Biochemist: The target is a cyanovirin-N domain-containing protein from Colletotrichum. Its site combines a nonpolar helix near the N-terminus with a patch rich in tryptophan, arginine and proline.

The target sequence is: MQFSTTILAAAAASLTSPLTPPSPSPVPSSTVLTNAAVEAVESFNVSANGTFSINNAHDNRLLASYHNFSKTCTNIHGDLIDTIVWACCSNMNGGWSQNRFRLGQCLENRRGKLVARRDGRFWRTCQDCGFKDPDRVTMYSCRCWPRPTAGVEPKLVDTELDLDTFMGNERGELVCLGVKERHRYEECQP

The starting minibinder is: SELRRMLKHLGRQYGIDLDGMSEAEMLAKVVDYLAKRAKDDDVKEDEKDLIYILIYLYEKEQQ

The predicted pose of the binder on its target:
Amino acid sequence: MQFSTTILAAAAASLTSPLTPPSPSPVPSSTVLTNAAVEAVESFNVSANGTFSINNAHDNRLLASYHNFSKTCTNIHGDLIDTIVWACCSNMNGGWSQNRFRLGQCLENRRGKLVARRDGRFWRTCQDCGFKDPDRVTMYSCRCWPRPTAGVEPKLVDTELDLDTFMGNERGELVCLGVKERHRYEECQP
Amino acid sequence: SELRRMLKHLGRQYGIDLDGMSEAEMLAKVVDYLAKRAKDDDVKEDEKDLIYILIYLYEKEQQ
């Protein structure tokens, strides 16, 4: 077998010299919510003395924009190859827009656990991703690598995350932690 | 193999042409790509972790 130790030695030298156990990262308190979503909730709480109906209408629209996309989107499914979610979303004007959202913009693999995070690029260290449970249509699952530790055999870990807790629909456009795709939305049938 | 699946996945995600390559050739090409990206401060620890995992899986297959 002529496969060279040289390839491994070059990559290993790059890895072994700078390799220290990765510092433990704190779990961010805002992994599910953005600053905008936190502000919307706080606005809702501040108006507790006011008429609940007026603040509820405004707050519900903001909350719908940041989570619960399944309430106004249909045909939610994944792409087997490219960590993408597809959904047909109501534009709130009687029309429906076909969405295609790259989840790497708002998902991170944190030590083998999927979490919501801007530009998390989870697809680097996760595989076999998709919507695998028809009874939980917004539950996204992957097999992900935890951060490797010297002397410990790395193994893939099953993980899942409910996209409804942090993905919303803003007038027919999926939004995830304040991120929207910049493309032309075609009409779709719900 | 798990290594082959991971190499093909990374090739698709990074846009690396791996067609017609042996597993060893795919490994070399993917690791070289990741090593170049790991020098970029904007591309934190993931590329280093991936190189470690890929080499581990390759060495495990040689047993």
């Amino acid at each position: 077998m002529q496969f060279s130790t040289t390839i491994l030695a070059a990559a290993a030298a790059s890895l072994t010299s700078p390799l220290t156990p990765p510092s433990p990262s704190p779990v961010p308190s805002s992994t599910v919510l953005t600053n905008a979503a936190v502000e919307a909730v706080e606005s809702f709480n501040v108006s507790a003395n006011g008429t609940f109906s007026i603040n509820n209408a405004h707050d519900n629209r903001l909350l719908a924009s940041y989570h619960n996309f399944s309430k106004t989107c249909t045909n939610i499914h994944g792409d087997l190859i490219d960590t993408i979610v597809w959904a047909c979303c109501s534009n709130m004007n009687g029309g429906w827009s076909q969405n295609r959202f790259r989840l790497g913009q708002c998902l991170e693999n944190r030590r083998g656990k999927l979490v919501a995070r801007r530009d998390g690029r989870f697809w680097r260290t996760c595989q076999d991703c998709g919507f695998k449970d028809p009874d939980r249509v917004t539950m996204y699952s992957c097999r992900c690598w935890p951060r490797p530790t010297a002397g410990v055999e790395p193994k893939l870990v099953d993980t899942e995350l409910d996209l409804d807790t942090f993905m919303g629909n803003e007038r027919g456009e999926l939004v995830c932690l304040g991120v929207k795709e910049r493309h032309r939305y075609e009409e779709c049938q719900p | 193999s798990e290594l082959r699946r991971m190499l093909k996945h990374l090739g698709r995600q990074y846009g690396i042409d791996l067609d017609g390559m042996s597993e060893a050739e795919m490994l070399a090409k993917v690791v070289d790509y990741l090593a170049k990206r790991a020098k970029d401060d904007d591309v934190k620890e993931d590329e280093k972790d991936l190189i470690y995992i890929l080499i581990y899986l390759y060495e495990k297959e040689q047993q």

Structural biologist: Every structure and outcome here is a computational prediction, and none comes from an experiment.

Biochemist: The first step is Tyr58Phe, in the binder's third helix, where the tyrosine rests against target Leu8. What happens?

Structural biologist: It is expected to hurt badly, and no reliable binding pose emerges. Only a hydroxyl is removed, and the Leu8 contact doesn't explain so large an effect.

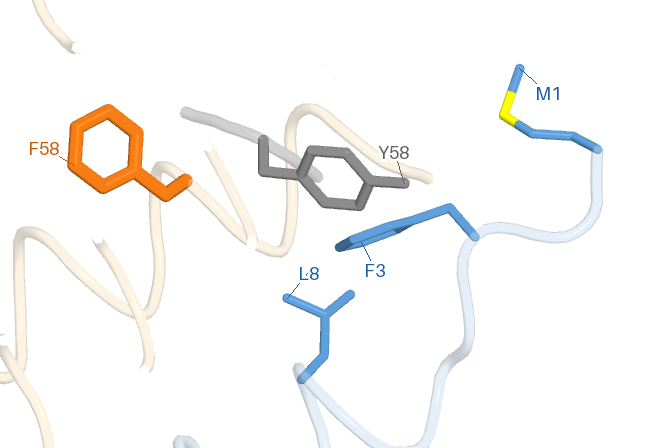
Tyr58Phe is shown near target Met1, Phe3 and Leu8, with the old side chain gray, the new one orange and target residues blue. Here and below, any dashes link polar atoms that lie close in one sampled model; some don't hold up in repeat predictions, and the text doesn't count them.

Biochemist: What about Lys60Ala? That third-helix lysine forms a salt bridge with target Glu153.

Structural biologist: The calculation disfavors it, and the binder's placement becomes uncertain. Alanine cannot pair with glutamate, so this end of the helix may lose an anchor.

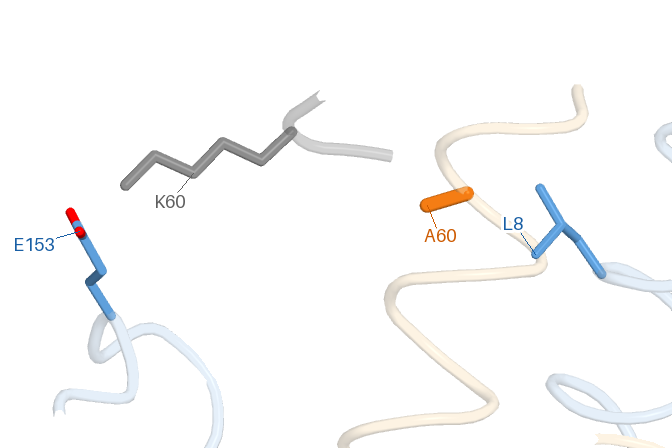
Lys60Ala is shown with target Leu8 and Glu153.

Biochemist: Met6Thr and Ile55Thr come together. Met6, in the first helix, lies against target Trp145, and Ile55, in the third, against target Leu8 and Ala11.

Structural biologist: The pair is strongly favored and carries forward as the best design so far. Thr6 hydrogen-bonds to target Gln127, while Thr55 has no lasting partner. Binder Glu2 gains a salt bridge to target Arg143, binder Ile53 reaches target Pro154, and binder Tyr58 leaves Leu8. The hydrogen bond may contribute, but neither replacement can be credited alone.

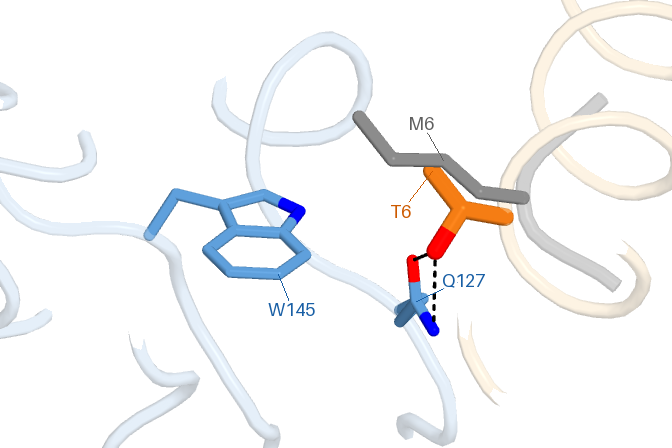
Met6Thr is shown with target Gln127 and Trp145.

Biochemist: How does Leu50Tyr fare? This third-helix leucine contacts target Thr125.

Structural biologist: It is heavily disfavored, with no dependable pose. A rigid, bulky ring may fit poorly there.

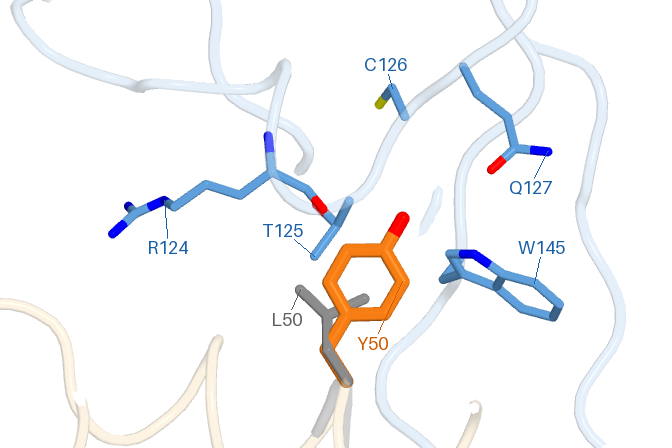
Leu50Tyr is shown with target Arg124, Thr125 and Trp145.

Biochemist: And Ile53Gln, a turn further along, where isoleucine nestles against target Trp145, Pro148 and Pro154?

Structural biologist: That is expected to hurt. Glutamine keeps those neighbors and hydrogen-bonds to the backbone of target Pro146. Binder Lys60 settles against target Glu153, but binder Gln13 loses its hydrogen bond to the backbone of target Ile81. A polar amide probably suits these nonpolar rings less well than isoleucine does.

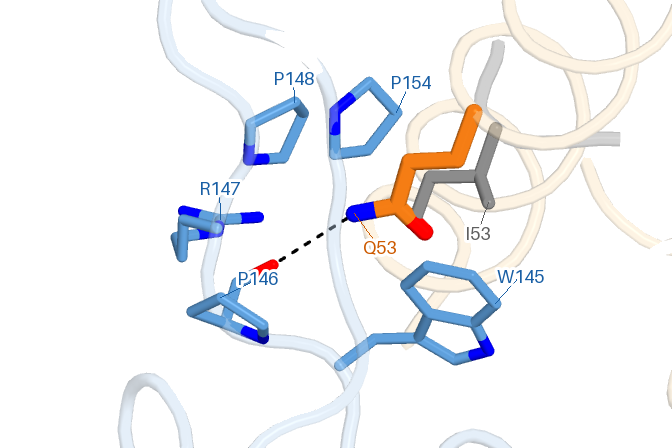
Ile53Gln is shown with target Trp145, Pro146, Pro148 and Pro154.

Biochemist: Next is Glu2Phe with Leu50Ala. Glu2, in the first helix, pairs with target Arg143 and touches target Leu156, while Leu50 meets target Thr125.

Structural biologist: The calculation strongly disfavors the combination and cannot place the binder reliably. Losing the charge pair, the leucine's bulk, or both could be responsible.

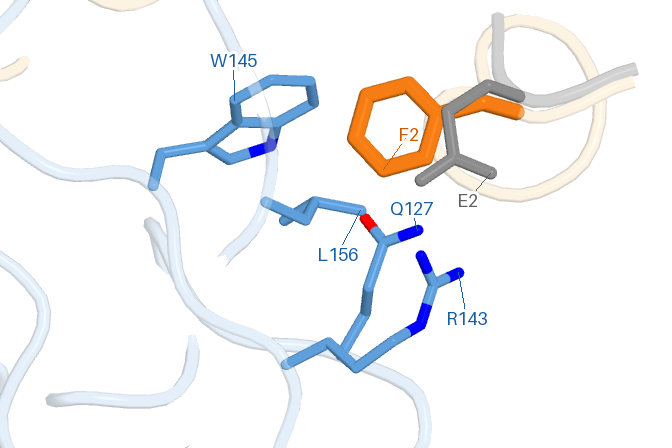
Glu2Phe is shown with target Arg143, Trp145 and Leu156.

Biochemist: What does Leu50Glu do at that same Thr125 contact?

Structural biologist: It is expected to hurt greatly, leaving no trustworthy pose. Although target Arg124 is nearby, partly burying a carboxylate probably costs more than any attraction repays.

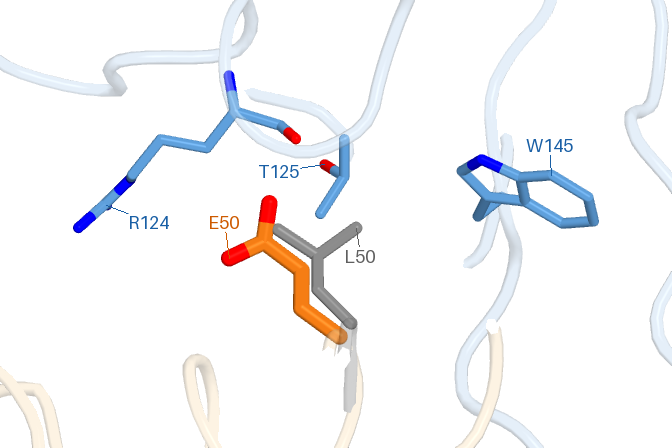
Leu50Glu is shown with target Arg124, Thr125 and Trp145.

Biochemist: Lys36Glu reverses a charge in the second helix, where the lysine has no regular partner on the target.

Structural biologist: The calculation is essentially indifferent, so Lys36 stays. The pose moves, but glutamate finds no partner either, which may explain the neutral result.

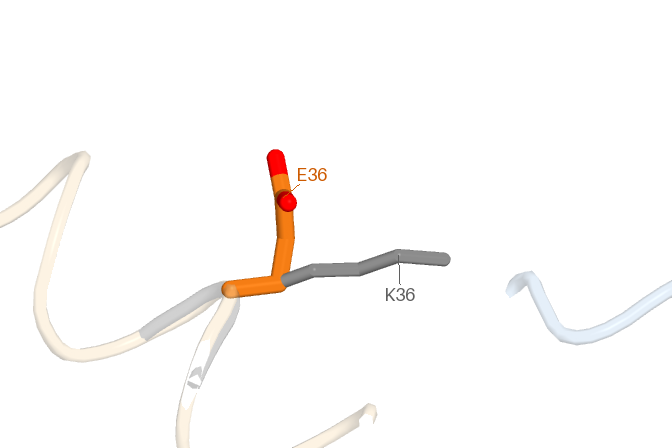
Lys36Glu is shown with no target residue close enough to draw.

Biochemist: What about Asp49Gly? This third-helix aspartate lies against target Arg147 and Pro148, forming a salt bridge with the arginine.

Structural biologist: It is sharply disfavored. Glycine only grazes Pro148. The lost salt bridge is a likely cause, and glycine may also loosen the helix.

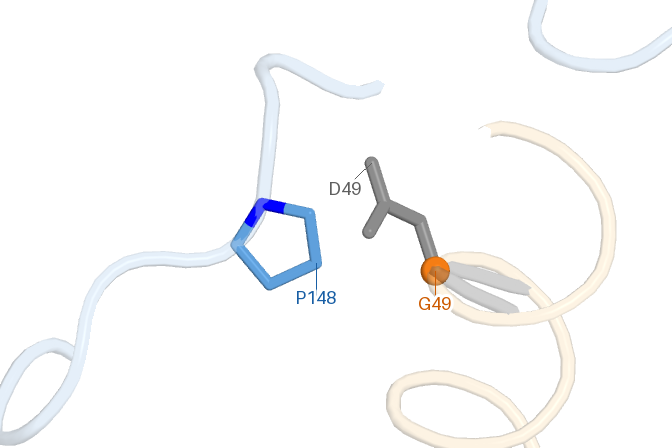
Asp49Gly is shown with target Pro148.

Biochemist: And Asp49Trp, replacing the same aspartate beside Arg147 and Pro148?

Structural biologist: This too is expected to hurt badly. Tryptophan covers target Pro146, Arg147 and Pro148, while binder Glu2 loses target Leu156 and binder Ile53 loses target Pro154. Both replacements remove the negative charge, suggesting that bulk cannot substitute for it.

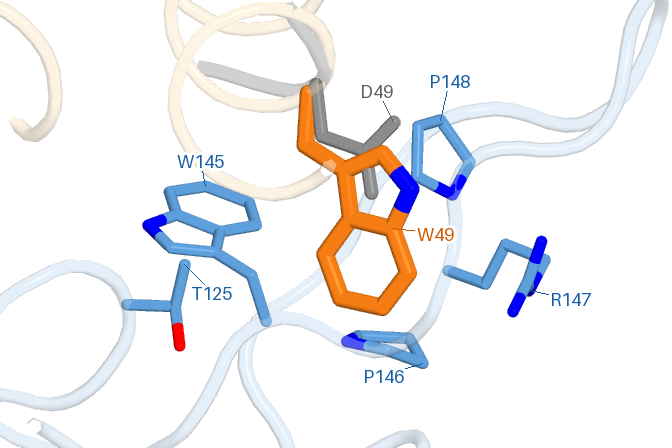
Asp49Trp is shown with target Pro146, Arg147 and Pro148.

Biochemist: The next step pairs Glu2Asp with Leu50Phe. Glu2 still meets target Arg143 and Leu156, and Leu50 target Thr125.

Structural biologist: It is strongly disfavored, and the pose is unresolved. Aspartate's shorter reach or phenylalanine's stiff ring could be the cause, but their effects can't be separated.

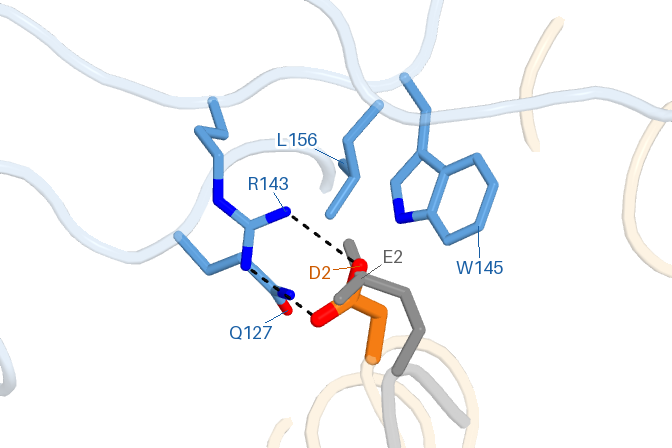
Glu2Asp is shown with target Arg143, Trp145 and Leu156.

Biochemist: How about Arg12Phe, in the first helix? In the best design so far, that arginine makes no persistent contact with the target.

Structural biologist: It is expected to help, and it is kept. The binder shifts, and Phe12 lies against target Ile81 and Asp82. The ring probably offers that loop a firmer nonpolar surface than flexible, charged arginine does.

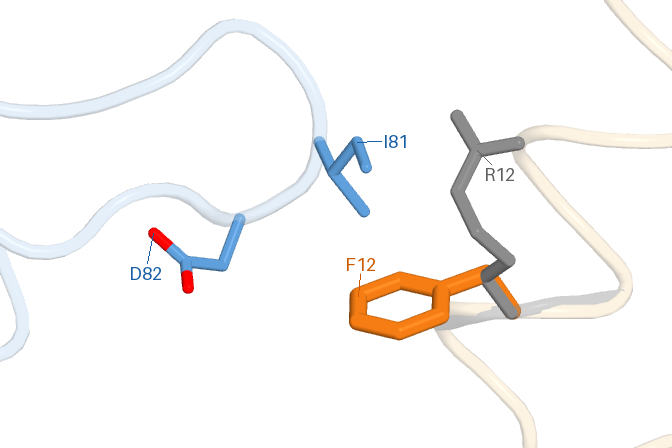
Arg12Phe is shown with target Ile81 and Asp82.

Biochemist: Then come Ile53Leu and Tyr58Glu. Ile53 touches target Trp145, Pro148 and Pro154, while Tyr58 now has no stable partner on the target.

Structural biologist: Together they are heavily disfavored, and no convincing pose is found. Leucine's different branching might fit poorly, or Tyr58 might matter in a way its contacts don't reveal, as the first step suggests.

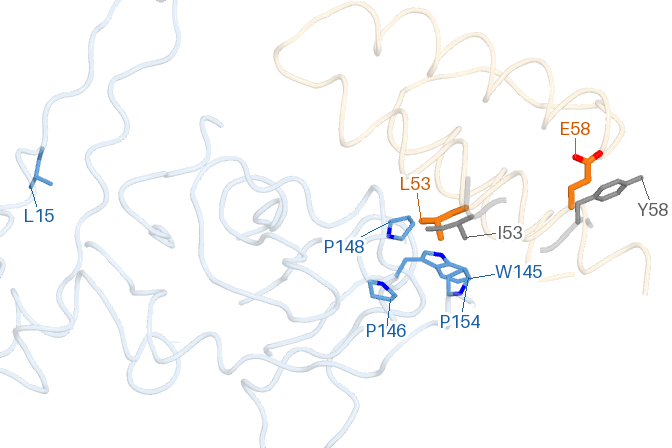
Ile53Leu and Tyr58Glu are shown with target Leu15, Trp145, Pro148 and Pro154.

Biochemist: What of Ala28Leu, in the second helix, where alanine just brushes target Leu8?

Structural biologist: It is expected to hurt. Leucine reaches target Phe3 and Ile7, and the pose changes. Those added contacts don't explain the setback, though the extra bulk may disturb the fit elsewhere.

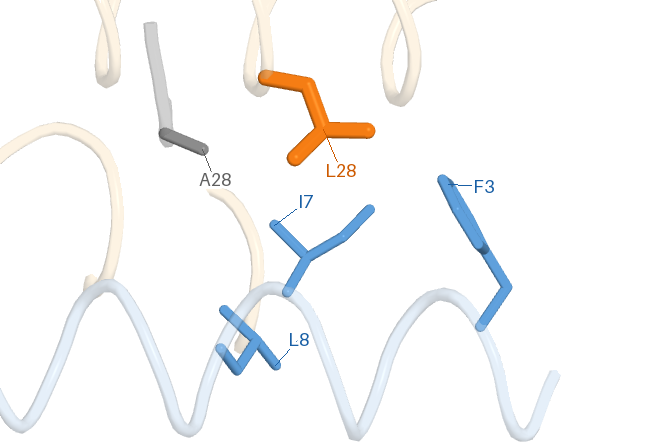
Ala28Leu is shown with target Phe3, Ile7 and Leu8.

Biochemist: And Leu50Met, with the leucine still against target Thr125?

Structural biologist: The calculation favors it, and it is kept. As the pose adjusts, methionine retains Thr125 and also reaches target Trp145. Its flexible, unbranched, nonpolar chain may fit where a ring or a charge cannot.

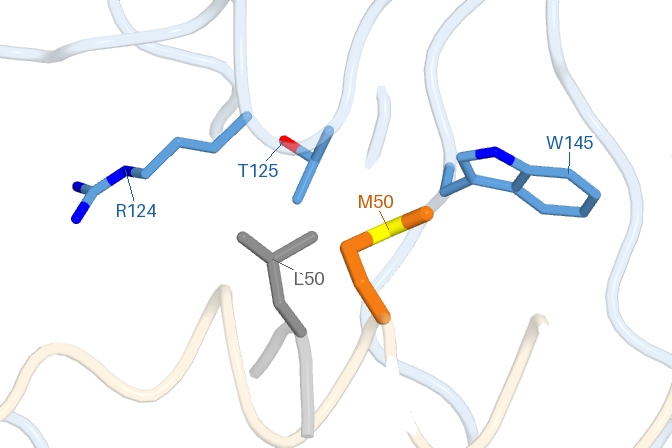
Leu50Met is shown with target Arg124, Thr125 and Trp145.

Biochemist: Which design is best overall?

Structural biologist: The one carrying Met6Thr, Arg12Phe, Leu50Met and Ile55Thr, which the calculation strongly favors over the start.

Its sequence is: SELRRTLKHLGFQYGIDLDGMSEAEMLAKVVDYLAKRAKDDDVKEDEKDMIYILTYLYEKEQQ

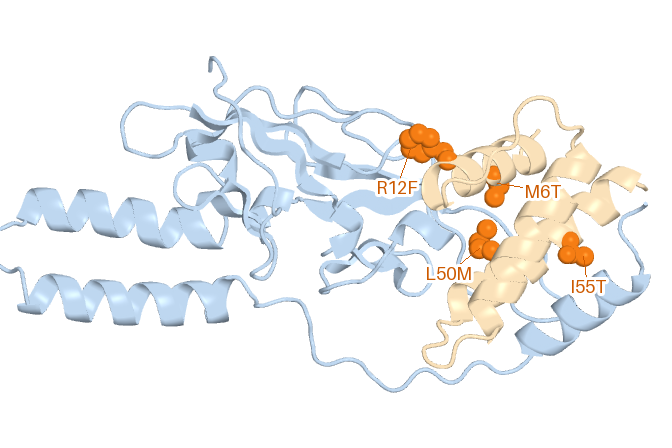
The whole final complex shows the target in pale blue and the binder in pale orange, with side chains that differ from the start as orange spheres.

Biochemist: So what does this target want from a binder?

Structural biologist: The predictions favor an interface carried by the binder's first and third helices. In the first, they favor a nonpolar ring at position 12, beside target Ile81. Thr6, which hydrogen-bonds to target Gln127, is supported only jointly with Thr55, which ends up against target Leu8. Binder His9, Gln13 and Tyr14 engage target Trp123, and binder Asp46 and Glu47 pair with target Arg124, though none of these is varied.

In the third helix, the predictions favor an acid at 49 for target Arg147, flexible methionine at 50 for target Thr125 and Trp145, isoleucine at 53 among the target's tryptophan and proline rings, and keeping Tyr58 and Lys60. They disfavor removing the charge at 49, or placing tyrosine or glutamate at 50, glutamine at 53 or leucine at 28. Extra contacts alone do not ensure better predicted binding.